User: The target is the ribosome-associated translation inhibitor RaiA from the Parcubacteria group: MRTSIKTTRLILTSAISDYIDKKITDIEKFVDKEDQSAAVHVEIEKTTAHHHAGDIFRAEINLHIAGKDFRAEATKEDLYAALDEIKDEIIRELSSHKTKKQTLIKKGGRLIKSRLRGLSQE

The starting nanobody is: QVQLQESGGGLVQAGDSLRLSCTTSGSTSRIQETGWFRQAPGEEREFGASITSDGSTNYADSVKGRFTISRDNAKNTVYLQMNSLKAEDTAVYYCAAAKFDSGPNPDYFHYWGQGTQVTVSS

The predicted pose of the binder on its target:
């Protein structure tokens, strides 16, 4: 899956890069391997707002798969917590979307089988 | 994690051609972009060329038309074909890899080879 990132007011260290890569790897489990158009864009930002406990970080993810767009955003006092939240939200959205698509296919398949069984009964 | 090994450097005359190779090993599954940077003595590293996992290429203006980047996925190797070499192409050439599409920004490349010397005499 094509992957890009934008950083604002923070350095993309190898530790941050590896952490984001692990989150993207989790998301890829929901992506059709044959989908050549699949792409994900991550943005991370140290905001200009400050608290006594330190900086505030914003993370955003935009995912394009199967011609559809998904987006999640989180703002936390910990960048890794923000990254966890956007990954969890995207996976929740993907799971809901995949379940609806699979349910429609299974309903269509059951309907076809039910009609065939009904015809065969008598 | 990811290891990169350059080869193909050497001493050539102006106008000559040279092909550099960069072989990657280790945890290569999430590499999104591989590129070549170069550094002359006393200068900062300069972007040369890069290739993304989907085959898109990017070139610095100073090498466009003379250098060609390509990839052989079966060999996990990225090549830099350098034609019409000039004295100003003399540098240590570094192969670098990123887990995100990075373009010419070296700060996003977190895996680096040790470099191979290219010297162009005139």
């Amino acid at each position: 899956m094509r992957t890009s990132i934008k950083t604002t007011r923070l350095i993309l260290t190898s530790a941050i890069s590896d952490y984001i890569d692990k989150k993207i790897t989790d998301i890829e489990k929901f992506v059709d391997k044959e989908d050549q158009s699949a792409a994900v864009h991550v943005e991370i930002e140290k905001t200009t707002a400050h608290h006594h406990a330190g900086d505030i970080f914003r993370a955003e993810i935009n995912l394009h798969i199967a011609g559809k767009d998904f987006r999640a955003e989180a703002t936390k006092e910990d960048l890794y917590a923000a990254l966890d939240e956007i990954k969890d939200e995207i996976i929740r959205e993907l799971s809901s979307h995949k379940t609806k698509k699979q349910t429609l296919i299974k309903k269509g398949g059951r309907l076809i089988k039910s009609r065939l069984r009904g015809l065969s009964q008598e | 994690q990811v290891q990169l090994q350059e080869s193909g450097g050497g001493l050539v005359q102006a106008g000559d051609s040279l092909r550099l190779s960069c072989t990657t090993s280790g945890s290569t599954s999430r590499i999104q972009e591989t590129g070549w940077f170069r550094q002359a003595p006393g200068e900062e590293r300069e972007f040369g060329a890069s290739i993304t996992s989907d085959g898109s290429t990017n070139y610095a203006d100073s090498v466009k038309g003379r250098f060609t980047i390509s990839r052989d996925n079966a060999k996990n190797t990225v090549y830099l074909q350098m034609n019409s070499l000039k004295a100003e192409d003399t540098a240590v050439y570094y192969c670098a890899a990123a887990k995100f599409d990075s373009g010419p920004n070296p700060d996003y490349f977190h895996y680096w080879g040790q470099g191979t010397q290219v010297t162009v005499s005139s």

Where do they meet?

Advisor: The site spans the target's N-terminal strand (Arg2 to Thr7), a loop (Leu10 to Thr13) and a helix (Ser14 to Glu28). The nanobody approaches mainly with CDR1 and CDR3. Every structure and effect on binding here comes from prediction, not laboratory measurement. Numbering is sequential along each chain, with no antibody scheme. Each variant is built on and compared with the template, the best design so far.

User: I'm worried K99N might wreck binding. Should I be?

Advisor: Yes, binding is predicted to worsen. Lys99 in CDR3 lies against the target's Asp21 and forms a salt bridge with it. Asparagine is shorter and uncharged, and the variant has no reliable pose, which suggests this acidic helix needs a positive partner.

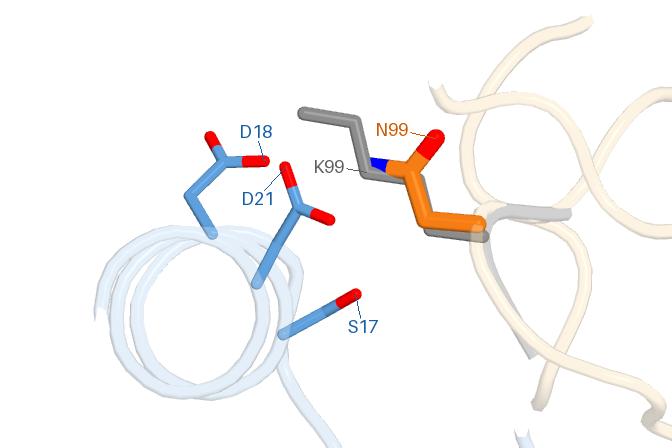
K99N laid onto the template's pose near the target's Ser17, Asp18 and Asp21, with the old side chain gray, the new one orange and target residues blue. Throughout, dashed lines are the polar contacts of just the one model drawn; the description keeps to bonds found in a majority of the models.

User: State whether D101L is favourable or unfavourable for binding.

Advisor: Strongly favourable in the prediction, so it enters the template. The binder's Asp101 pairs backbone to backbone with the target's Thr3 and touches Ser4. Leucine keeps that hydrogen bond and lies across Arg2, Thr3 and Ser4. It probably covers the strand better, without the cost of partly burying a charge.

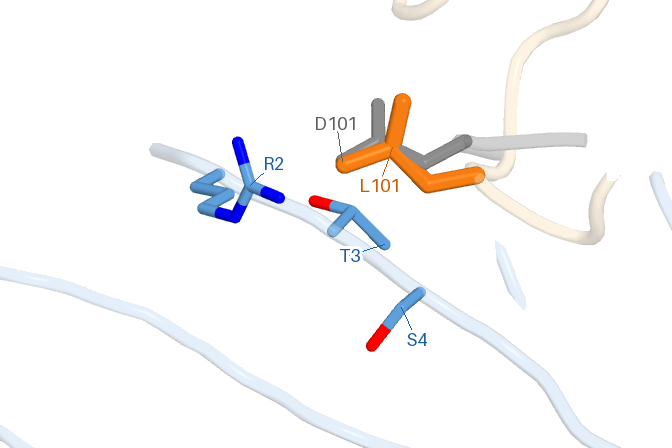
D101L beside the target's Arg2, Thr3 and Ser4.

User: Compared with the template, does Y108E improve binding?

Advisor: No, predicted binding declines sharply. Tyr108 in CDR3 hydrogen-bonds to the target's Thr7 and rests against Leu12, whereas the glutamate variant finds no dependable placement. In this template, the ring's cover over Leu12 may be hard to give up.

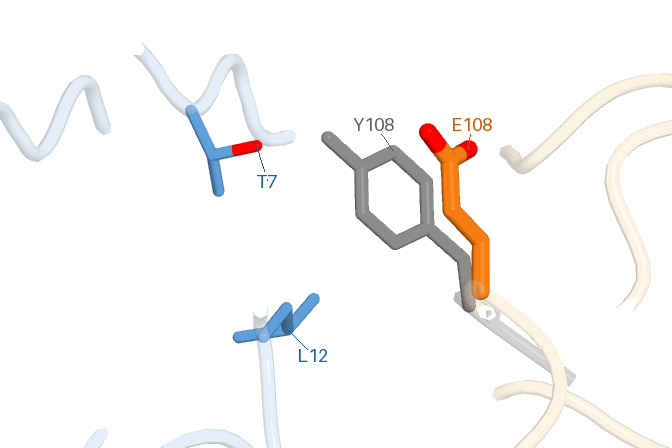
Y108E near the target's Thr7 and Leu12.

User: Does F100E with L101E hurt binding?

Advisor: Yes, it is predicted to hurt badly, leaving no trustworthy pose. The binder's Phe100 sits between strand and helix, against the target's Thr3, Ile5, Ser17 and Ile20, while Leu101 covers the strand. Two negative charges seem ill suited to this partly hydrophobic surface, though their shares of the loss can't be separated.

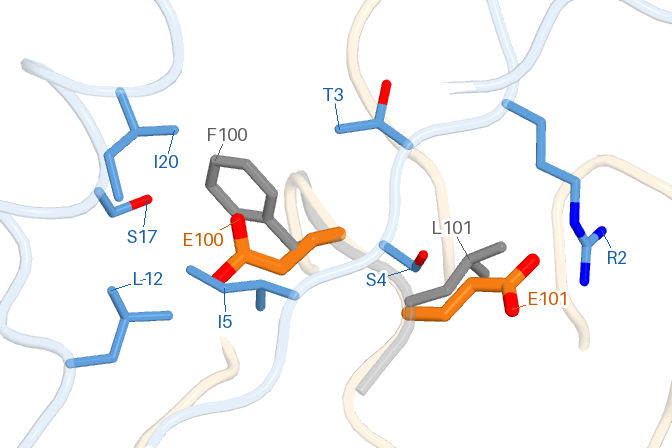
F100E and L101E laid onto the template's pose, with target residues including Thr3, Ile5, Ser17 and Ile20.

User: How does Q32H with L101W compare with the template in affinity?

Advisor: It is predicted to fall far short. Gln32 in CDR1 hydrogen-bonds to the backbone of the target's Met1 and Thr3, on the same stretch Leu101 covers. With histidine and tryptophan, the model cannot place the binder with confidence. The rings may crowd the strand, but either swap could be responsible.

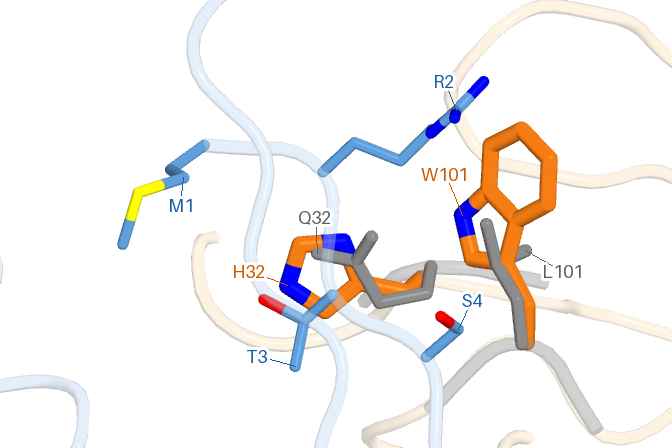
Q32H and L101W by the target's Met1, Arg2, Thr3 and Ser4.

User: I'm worried about Y108G. Should I be?

Advisor: Yes, binding is expected to be much worse, and the pose becomes uncertain. Glycine removes the side chain that meets the target's Thr7 and Leu12, and it may also loosen CDR3. Like glutamate, it leaves this template without the ring it seems to rely on.

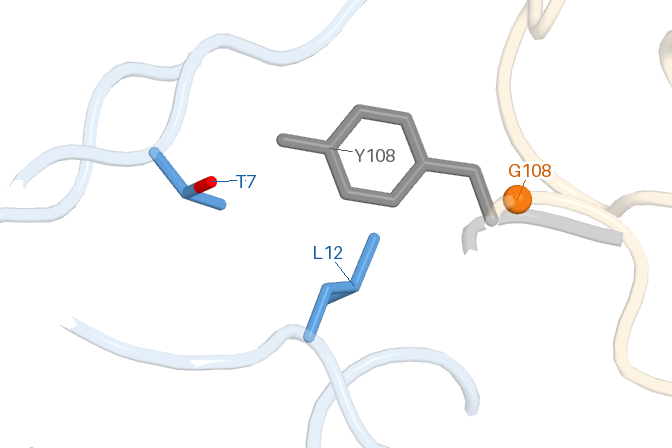
Y108G near the target's Thr7 and Leu12.

User: Is L101F with H110M favourable or unfavourable?

Advisor: Unfavourable, as modelled. The binder's Phe101 keeps the backbone bond to the target's Thr3 but no longer packs against that residue. His110 in CDR3 touches Leu12, Thr13 and Ser14 and hydrogen-bonds to the Leu12 backbone. Methionine keeps the packing and reaches Ser17, but loses the bond. Either loss could matter.

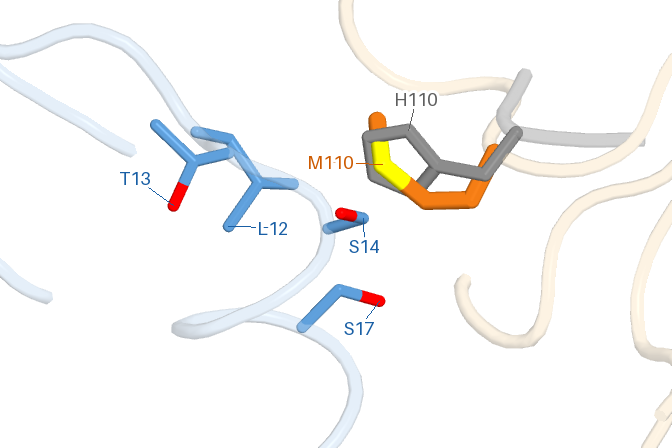
H110M against the target's Leu12, Thr13, Ser14 and Ser17.

User: Does R30S with S102G bind better than the template?

Advisor: No, computed binding drops steeply, with no convincing pose. Arg30 in CDR1 forms salt bridges with the target's Asp21 and Glu28, touches Ile24 and hydrogen-bonds to Thr3. Serine has neither its reach nor its charge. The binder's Ser102 has no stable contact, so losing arginine is the likelier cause, although glycine could also unsettle the loop.

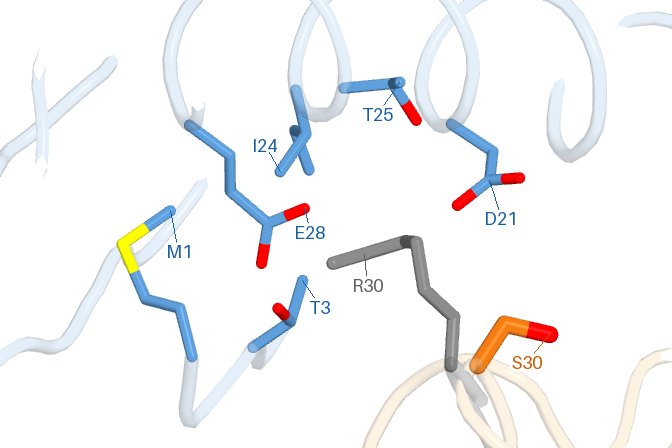
R30S laid onto the template's pose, with target residues including Thr3, Asp21, Ile24 and Glu28.

User: Does L101F alone hurt binding?

Advisor: Yes, it is predicted to hurt. Phenylalanine keeps the backbone bond and touches the target's Arg2 and Thr3, but loses Ser4. This swap is therefore enough for a decline without H110M. Leucine's smaller, branched shape seems to fit the strand better than a ring.

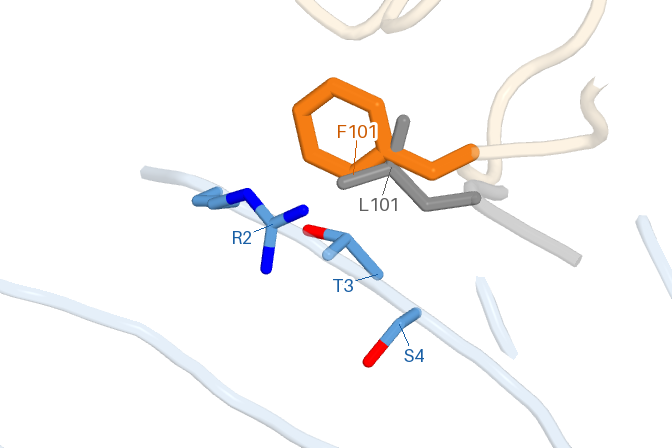
L101F beside the target's Arg2, Thr3 and Ser4.

User: How does H110A compare with the template in affinity?

Advisor: It outperforms the template in the prediction and is carried forward. Alanine gives up histidine's bond to the target's Leu12 backbone and only grazes Leu12, Thr13, Ser14 and Ser17. Elsewhere, the binder's Lys99 gains a salt bridge to Asp18, Phe100 reaches Leu12 and Tyr111 meets Ser14. Leu101 loses packing on Thr3 and Ser4, and Tyr108 loses a hydrogen bond to Thr7. A small side chain may let CDR3 settle closer to the helix.

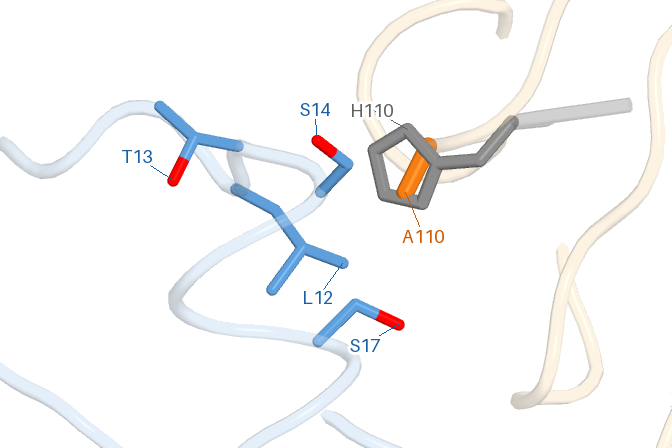
H110A near the target's Leu12, Thr13, Ser14 and Ser17.

User: I'm worried Q32R with Y108E might wreck binding. Should I be?

Advisor: No, the pair is predicted to enhance it, and both swaps join the template. The binder's Arg32 trades glutamine's bonds to the target's Met1 and Thr3 backbone for a salt bridge with Glu28. Glu108 keeps tyrosine's bond to the Thr7 backbone and lies against Lys6 instead of Ile5, where opposite charges may help. Leu101 also regains its packing on Thr3 and Ser4.

The earlier predicted loss from Y108E came without Ala110 or Arg32, so its effect seems to depend on context. Neither swap in this pair can be credited alone.

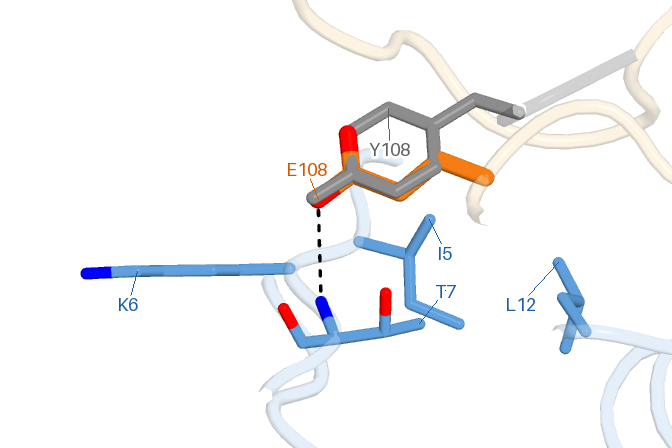
Y108E with the target's Ile5, Lys6, Thr7 and Leu12.

User: State whether S102Y with Y111H is favourable or unfavourable.

Advisor: Very unfavourable, by the prediction. The binder's Tyr102 packs against the target's Ile5, which serine only brushes. His111 keeps tyrosine's contacts with Ser14 and Ser17 but loses the hydrogen bond to Asp18. Arg32 also loses Thr3 and Glu28, and Phe100 loses Leu12 while gaining Ile24. The pair seems to shift the binder off several useful contacts.

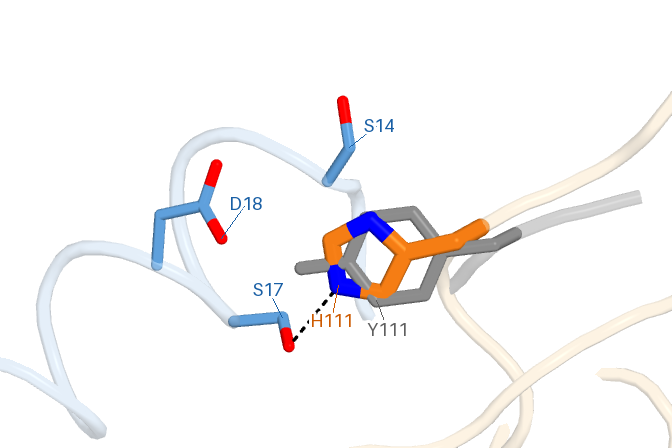
Y111H near the target's Ser14, Ser17 and Asp18.

User: Does D107A improve on the template's binding?

Advisor: No, predicted binding is on a par, and the template keeps Asp107. Both side chains touch the target's Ile11, and both residues pair backbone to backbone with Leu12. Apart from Glu108 losing touch with Lys6, little changes, so this CDR3 position probably contributes mainly through its backbone.

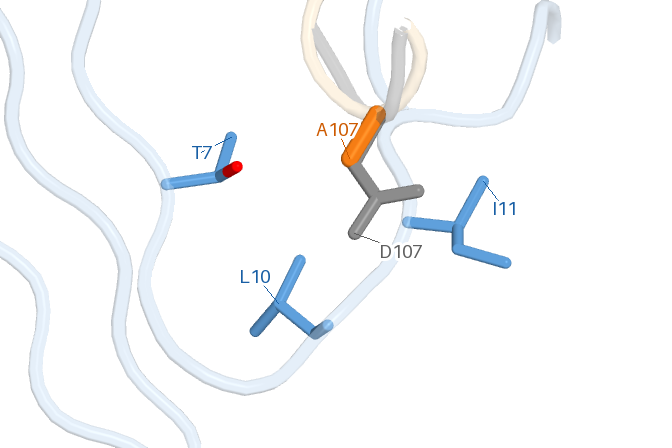
D107A near the target's Thr7, Leu10 and Ile11.

User: Does F100Y with E108Y hurt binding?

Advisor: Yes, it hurts in the model. The binder's Tyr100 keeps most of phenylalanine's packing and adds backbone-directed hydrogen bonding at the target's Ser17 and Asp21. Tyr108 keeps the Thr7 bond and adds Ile5, while Arg32 gains bonds to Met1 and Thr3. However, Leu101 loses its packing on Thr3 and Ser4 and its backbone bond to Ile5. Poorer strand pairing may outweigh the gains, but neither swap is isolated.

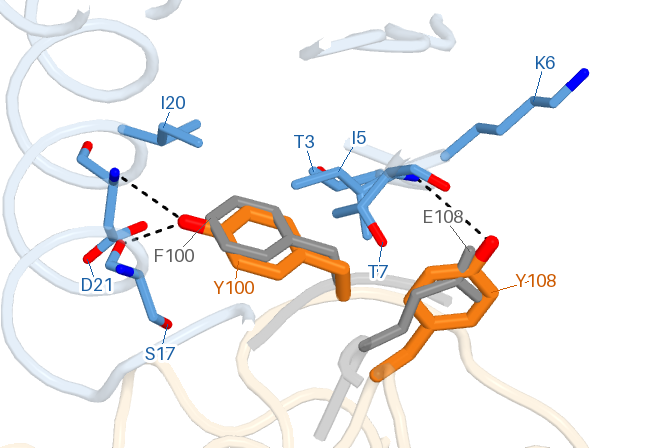
F100Y and E108Y with target residues including Ile5, Lys6, Thr7, Ser17 and Asp21.

User: How does R30Y compare with the template in affinity?

Advisor: It is expected to fall far short, with no reliable pose. The binder's Arg30 now bridges the target's Asp21 and Glu28 and hydrogen-bonds to Thr25. Tyrosine offers bulk and a hydroxyl but no charge. Together with the serine variant, this suggests the position needs a long, positive side chain.

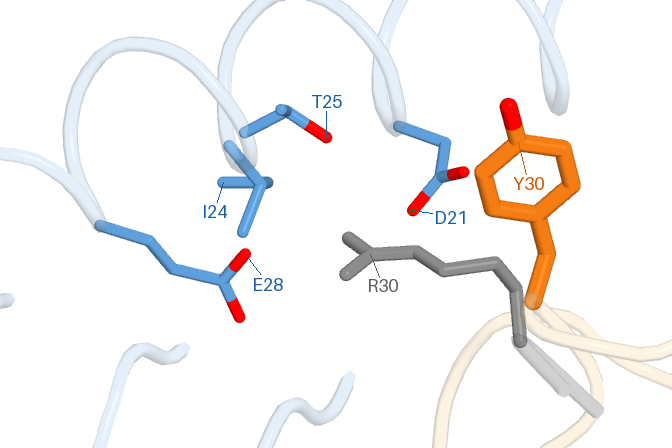
R30Y laid onto the template's pose near the target's Asp21, Ile24, Thr25 and Glu28.

User: Which design comes out best?

Advisor: The one carrying Q32R, D101L, Y108E and H110A, which has a confidently modelled interface and is predicted to bind far better than the start: QVQLQESGGGLVQAGDSLRLSCTTSGSTSRIRETGWFRQAPGEEREFGASITSDGSTNYADSVKGRFTISRDNAKNTVYLQMNSLKAEDTAVYYCAAAKFLSGPNPDEFAYWGQGTQVTVSS

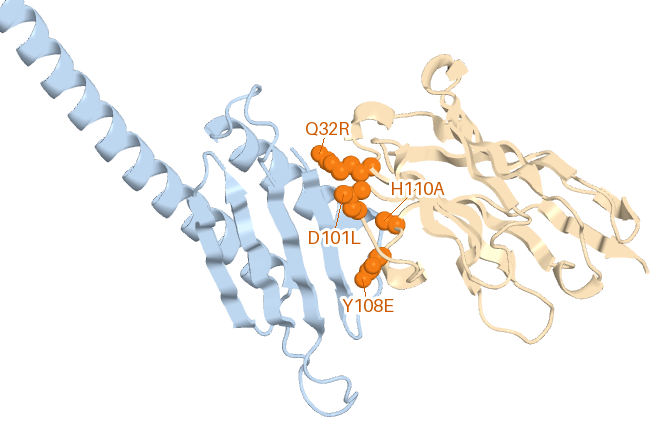
The final complex, with the target pale blue, the binder pale orange and side chains that differ from the start as orange spheres.

User: What does this target want from a binder?

Advisor: The predictions favour positive side chains facing the acidic helix. The binder's Arg30 and Lys99 pair with the target's Asp18, Asp21 and Glu28 between them, and Arg32 joins in at Glu28. They also favour Phe100 between strand and helix, Leu101 along the strand, a small residue at 110 and Tyr111 reaching Ser17 and Asp18. Binder positions 101 and 107 supply backbone pairing, and 107 tolerates alanine. Position 108 bonds to Thr7, with glutamate accommodated only in the design that also has Arg32 and Ala110.

The predictions argue against removing the charge at 30 or 99, placing acids at 100 and 101, putting a bulky ring at 101, or stripping 108 down to glycine.